# Substitutions in a minibinder against the MPN domain of Rpic_2712

Our target was the MPN domain of the UPF0758 protein Rpic_2712 from Ralstonia pickettii.

Target sequence: TFESAQSVKDFLRLTLGHRPHEVFACFFLDVRHRLIAWEELFRGTLTEARVYPREIAKRALHHNAAAVILAHNHPTGNTEPSESDVILTRELCRALAMLDVIVLDHMIVGRNHVYGFLEHGKM

Starting binder: DKELEKKVKKIMTEAAKIMADEDADDEALYNMKDKIPDLAQEIQEGIGEDDEKLEKLYRKVMAFLFEFVKKVAEKIDKRKKKQ

Here is the predicted structure of the unmutated complex.
């Protein structure tokens, strides 16, 4: 078993919560939900429009992942998902499901708080 | 690789000392929080097909990183409650 939801939130808060730029990252997990890799997929002032499902799919296939946990920070500190965040998450779930890769959660990271899509019914 | 195992031992020993030191300042904690992920990435980049030893080492380092982060988070949360 990988980690508890709270342990994942603590990790993300400390690794992404103080970044001055938007960072999109993934945990890649095997069929037993053991960690294969943690990757920051892009960094900088890029918009959400530059998070392409095909790029995430390429990394998932590279690692032979069975599941992923998605994460990104909001440099402002606000953790409420935007409508774009919700749409992207649904698109990623659909795209990765076609490749037998399950999106387990999407975490939005602020300065002192982490918002989980799964626990808020947004998945 | 013996060089990588030496590096892991050194970094994990240093981090354990910081975790045990209740008076460790925030700079020491933050400096170490970057070293452990960098080490994990180095191990991951060396993993080839059927490299069970390096995969086990990677999972060990990541499990330790999660424990280290948990301690840092608890320390920060306690400071906020005492204010």
């Amino acid at each position: 078993t990988f980690e508890s939801a709270q342990s994942v939130k603590d990790f993300l808060r400390l690794t992404l919560g103080h970044r001055p730029h938007e960072v999109f990252a993934c945990f890649f997990l095997d069929v037993r939900h053991r960690l294969i890799a943690w990757e920051e997929l892009f960094r900088g002032t890029l918009t959400e429009a530059r998070v392409y499902p095909r790029e995430i799919a390429k990394r998932a296939l590279h690692h032979n992942a069975a599941a992923v946990i998605l994460a990104h920070n909001h440099p402002t500190g606000n953790t409420e998902p935007s409508e774009s965040d919700v749409i992207l998450t649904r698109e990623l779930c659909r795209a990765l499901a076609m490749l037998d890769v399950i999106v387990l959660d999407h975490m939005i990271v602020g300065r002192n708080h982490v918002y989980g899509f799964l626990e808020h019914g947004k998945m | 690789d013996k060089e990588l195992e030496k590096k892991v031992k050194k970094i994990m020993t240093e981090a354990a000392k910081i975790m045990a030191d209740e008076d460790a300042d925030d700079e020491a904690l933050y400096n170490m929080k970057d070293k452990i992920p960098d080490l994990a990435q180095e191990i991951q980049e060396g993993i080839g097909e059927d490299d069970e030893k390096l995969e086990k080492l990677y999972r060990k380092v990541m499990a330790f990183l999660f424990e280290f982060v948990k301690k840092v988070a608890e320390k920060i949360d306690k400071r906020k409650k005492k204010q």

Every structure and change in binding that follows was predicted by computer, not measured at the bench.

## D77I

Let's begin with D77I, which sent computed binding sharply down from the starting binder, our first template. Asp77, on the binder's third helix, had only grazed the target's Arg13, and with isoleucine the binder could not be placed reliably. Perhaps the negative charge mattered beside that arginine, even without close contact.

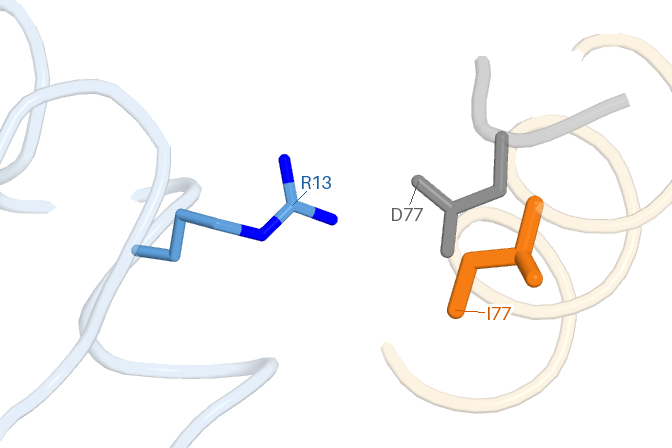
D77I near target Arg13, with the old side chain in gray, the new one in orange and the target in blue. Here and below, any dashes link polar atoms that lie close in one sampled model; the text follows the consensus of the predictions, so the two can differ.

## V69W+D77Q

The next design, V69W+D77Q, ranked far worse than the template. Binder Val69 had rested against target Asp10, Phe11 and Leu14, and now no dependable binding arrangement emerged. Tryptophan may have been too bulky, but Asp77 lost its charge too, so we cannot separate the effects.

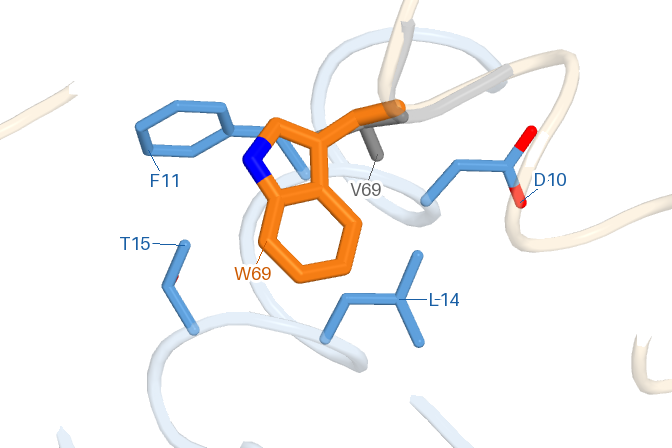
V69W laid onto the template's pose, with target Asp10, Phe11, Leu14 and Thr15.

## L65D+F66W

With L65D+F66W, the modelled interface deteriorated severely, leaving the binder's position uncertain. Its Leu65 had touched target Phe11, while its Phe66 had nestled among target residues including Phe2, Val8, Phe11 and Phe27. Either a charge or a larger ring could have disrupted this greasy patch.

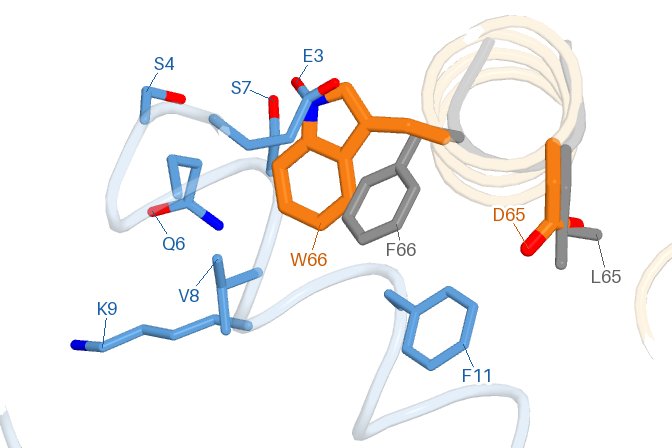
L65D+F66W laid onto the template's pose, with target residues including Ser7, Val8 and Phe11.

## V69L

What about V69L? It was predicted to bind far worse. Valine's contacts with target Asp10, Phe11 and Leu14 gave way to an unsettled complex. Leucine is also hydrophobic, so its extra length or different branching was the likely trouble.

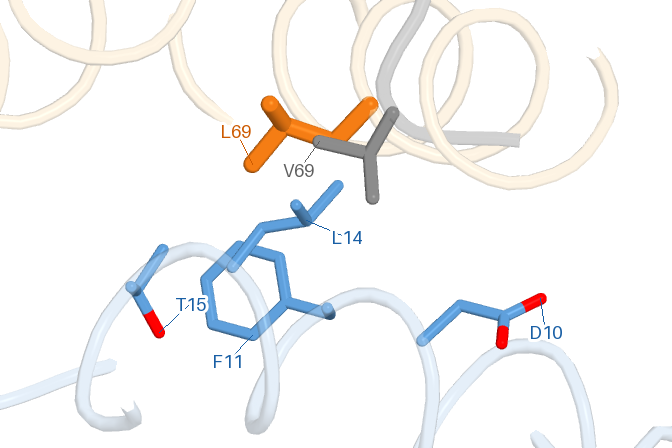
V69L beside target Asp10, Phe11, Leu14 and Thr15.

## Y58K

Y58K was predicted to weaken binding greatly. The binder's Tyr58 had lain across target Leu35, Ile36 and Ala37 and hydrogen-bonded to the backbone of Trp38. Lysine yielded no trustworthy placement, presumably because a flexible, charged chain replaces a flat ring poorly.

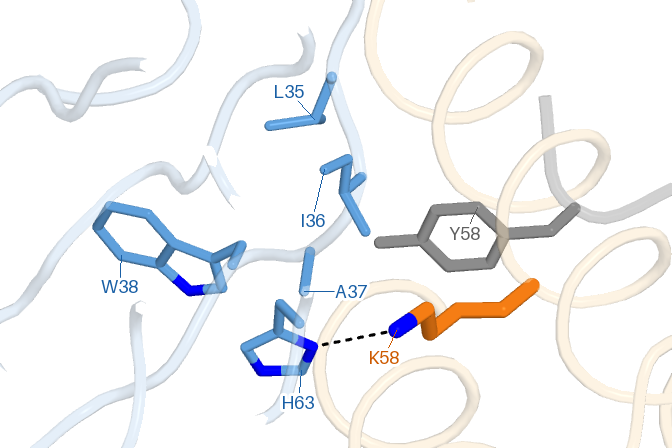
Y58K with target Leu35, Ile36, Ala37, Trp38 and His63.

## F66I+I76Y

Then came F66I+I76Y, and computed binding fell steeply. The design removed the ring from the target's cluster of Phe2, Phe11 and Phe27, and enlarged binder Ile76, which had only brushed target Leu14. Docking became uncertain, and either substitution could have been responsible.

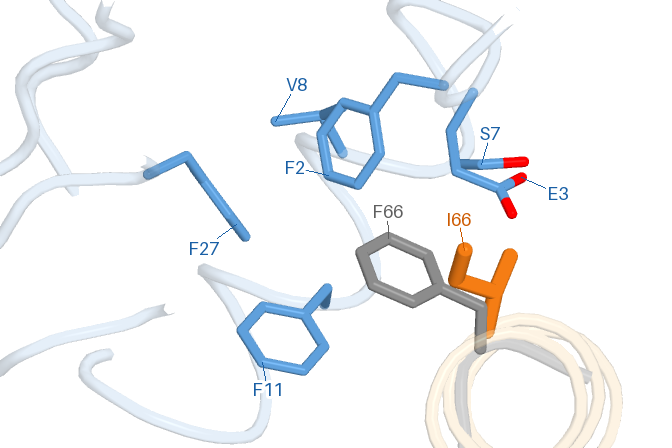
F66I laid onto the template's pose, with target residues including Phe2, Phe11 and Phe27.

## K80F

The K80F design ranked worse. Binder Lys80 had made a hydrogen bond to target Asn112, something a phenylalanine side chain cannot do. That loss may explain why the binder no longer had a well-defined position.

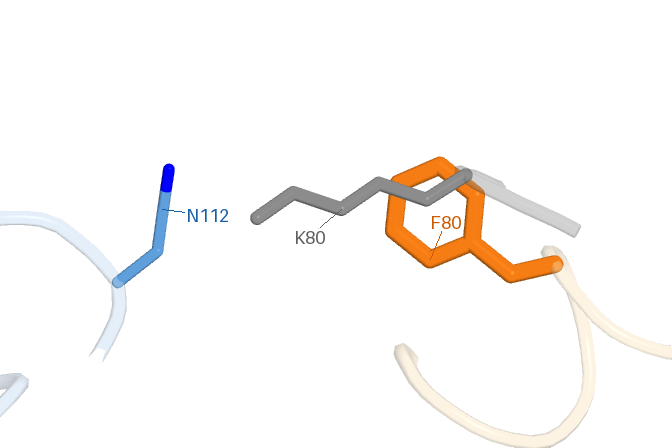
K80F beside target Asn112.

## Y30V+F66M

Under Y30V+F66M, the modelled interface deteriorated badly, and no reliable complex formed. Tyr30, on the binder's second helix, had only skimmed target Leu14 and His18. Losing the well-surrounded ring of binder Phe66 seemed the likelier cause, though this pair could not establish that.

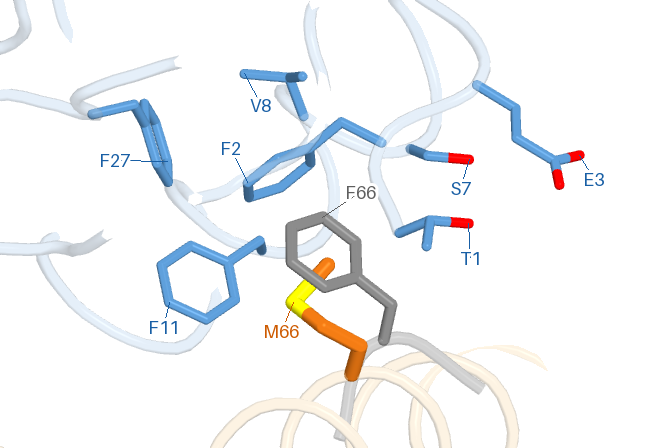
F66M among target residues including Phe2, Val8, Phe11 and Phe27.

## D1S+V69T

Next was D1S+V69T, for which computed binding went sharply up. Binder position 1 had no lasting target contact before or after. Thr69 kept valine's contact with target Leu14, but not those with Asp10 and Phe11. Elsewhere, binder Lys33 gained a hydrogen bond to target Thr15, binder Gln44 gained one to the backbone of target Ile36, and binder Ala73 met target Leu14.

Threonine keeps valine's size and branching while adding a hydroxyl, which may have let the helices settle differently. Neither substitution was tested alone, however. Both went forward in the new template.

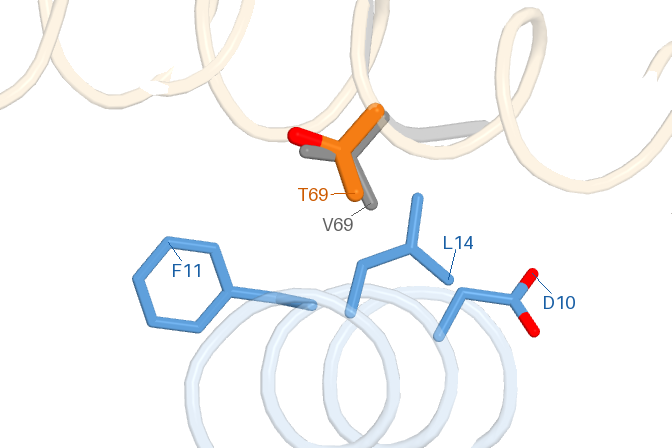
V69T with target Asp10, Phe11 and Leu14.

## R59I

On that template, R59I ranked far worse. Binder Arg59 had leaned against target Arg34 despite their shared charge, whereas isoleucine scarcely reached target Leu35 and Ile36. The binder's Gln44 lost its hydrogen bond and its Tyr58 lost some packing, although its Met62 reached target Trp38. Arginine's long chain may have contributed more than the repulsion cost.

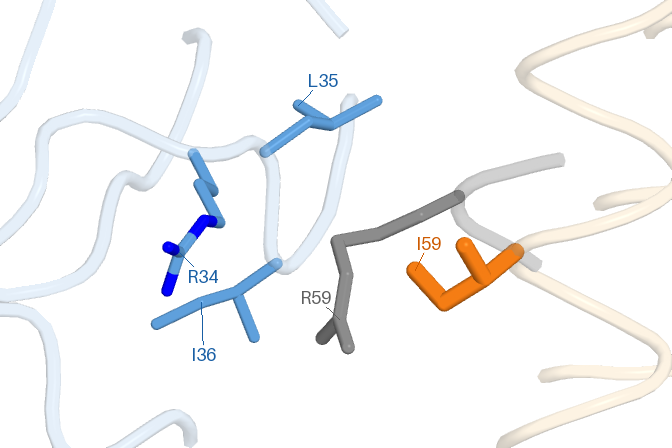
R59I near target Arg34, Leu35 and Ile36.

## P37N

P37N was predicted to strengthen binding, and it joined the template. Proline, in the binder's second helix, had made no consistent target contact, and asparagine lightly touched target Trp38. Binder Gln44 now met target Ala37, and binder Thr69 met target Phe11. Since proline distorts helices, its removal may have improved the overall fit.

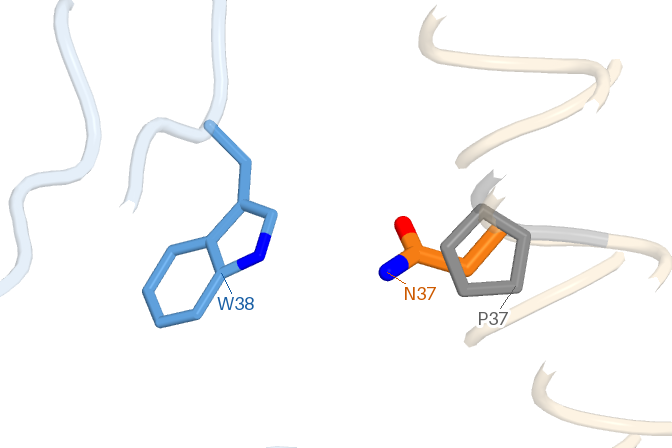
P37N beside target Trp38.

## L65F

With L65F, computed binding dropped a long way. Like leucine, phenylalanine sat against target Phe11, but its surroundings shifted. The binder's second helix gained hydrogen bonds, while its Gln44 and Tyr58 lost packing along target Leu35 to Ala37. The larger ring may have nudged the binder out of place.

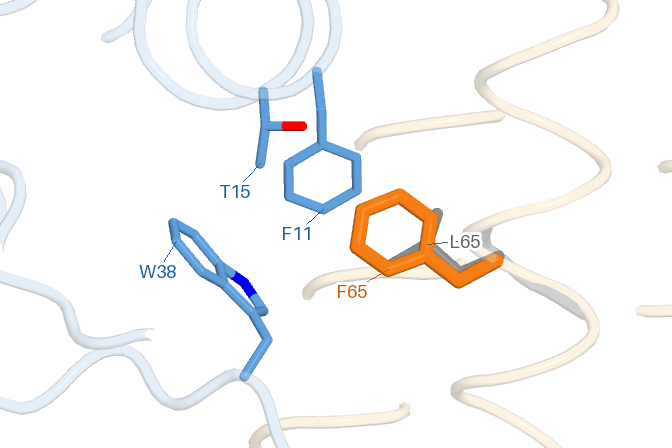
L65F with target Phe11, Thr15 and Trp38, the old binder laid onto the new pose.

## K33A

Now take K33A: the modelled interface improved, making this design the template. Lysine had touched target Leu14 and hydrogen-bonded to Thr15, while alanine hardly reached Leu14. In exchange, binder Tyr30 met target Arg111, and binder Asn37 hydrogen-bonded to target Trp38 and Glu40. A smaller side chain may have let these neighbours approach.

Notice that binder Tyr58 lost contact with target Leu35 and Ile36 here, just as with R59I and L65F. That loss alone therefore could not explain those declines.

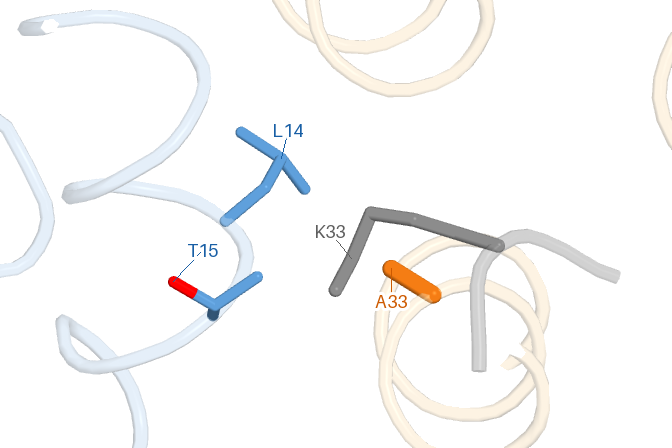
K33A beside target Leu14 and Thr15.

## L65S

The L65S design was predicted to bind worse. Serine kept only a glancing contact with target Phe11, probably being too small and polar to cover it as leucine had. Binder Asn37 switched from target Trp38 and Glu40 to Phe11 and Thr15, and binder Gln41 lost its hydrogen bond to the target's Trp38 backbone.

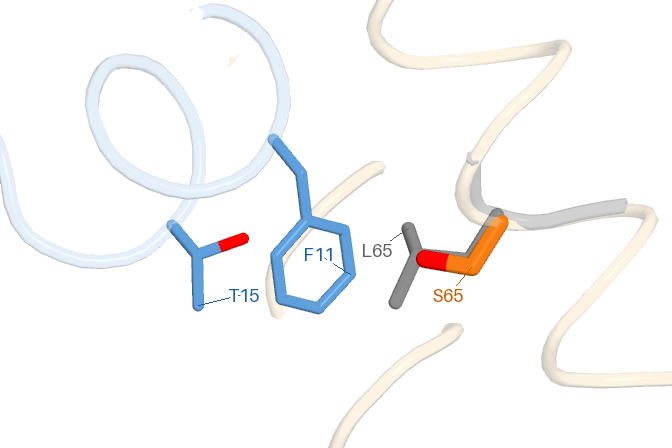
L65S beside target Phe11 and Thr15.

## G48D

G48D left computed binding essentially unchanged. Neither glycine nor aspartate in this binder loop made sustained contact with the target, and the template stayed as it was.

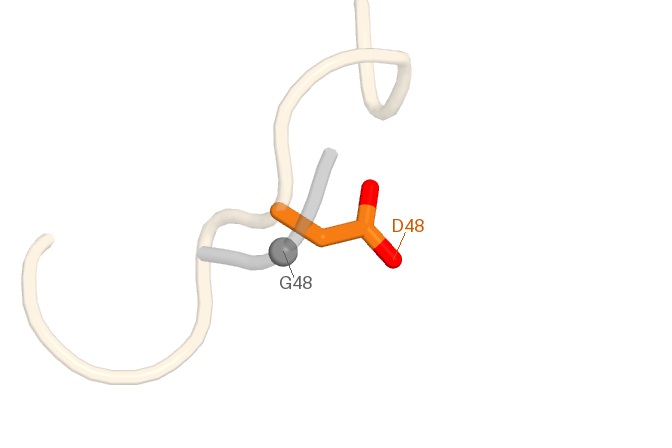
G48D, with no target residue near enough to be drawn.

## F66Y

F66Y ranked worse than the template. Tyrosine still touched target Phe2 and Ser7, and added hydrogen bonds to Ser7 and the Glu3 backbone, but gave up phenylalanine's packing with Glu3, Phe11 and Phe27. The new polar contacts apparently did not repay the lost aromatic ones.

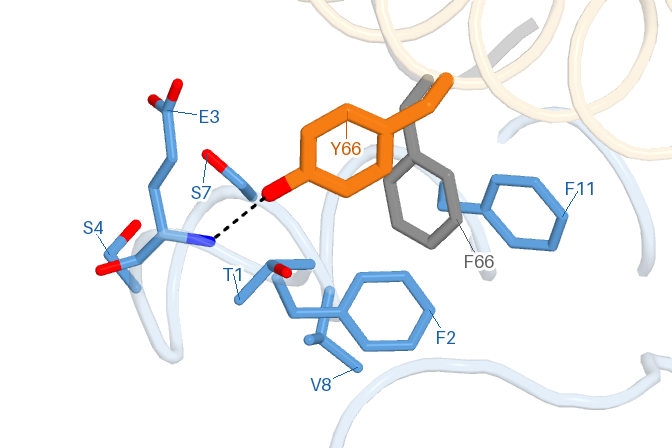
F66Y with target residues including Phe2, Glu3, Ser7 and Phe11.

## D1S+K33A+P37N+V69T

So where did we end up? The best design carried D1S+K33A+P37N+V69T and ranked far better than the starting binder, with a confidently predicted interface.

Its sequence: SKELEKKVKKIMTEAAKIMADEDADDEALYNMADKINDLAQEIQEGIGEDDEKLEKLYRKVMAFLFEFTKKVAEKIDKRKKKQ

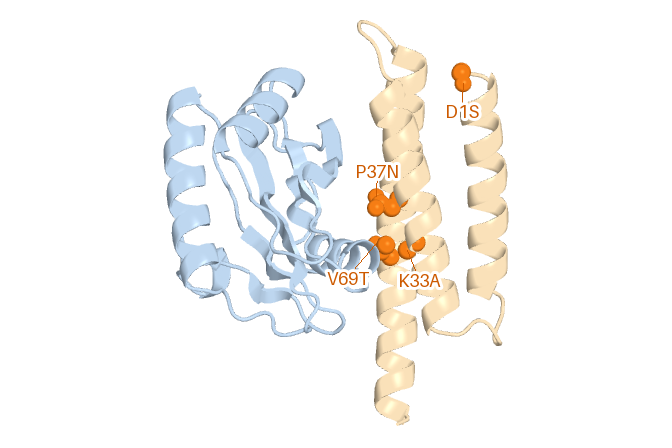
The whole final complex, with the target in pale blue, the binder in pale orange and the substituted side chains as orange spheres.

What did this target want? The predictions favored a hydrophobic core on the binder's third helix: Phe66 among target Phe2, Phe11 and Phe27, with Met62 and the medium-sized Leu65 also covering target Phe11. Beside them, the binder's compact Thr69 and Val72 met target Leu14, while its aromatic Tyr58 lay against target Ala37 and bonded to the Trp38 backbone.

Around that core, they favored a small residue at binder position 33 and hydrogen-bonding amides at 37 and 41, facing target Trp38 and Glu40. At the edges, binder Glu27 and Asp77 formed salt bridges with target Arg111 and Arg13, respectively, and binder Lys80 bonded to target Asn112.

The predictions disfavored extra bulk at binder position 69, a ring or a small polar residue at 65, a hydroxyl on the ring at 66, lysine at 58, and hydrophobic replacements for the charged residues at 59, 77 and 80.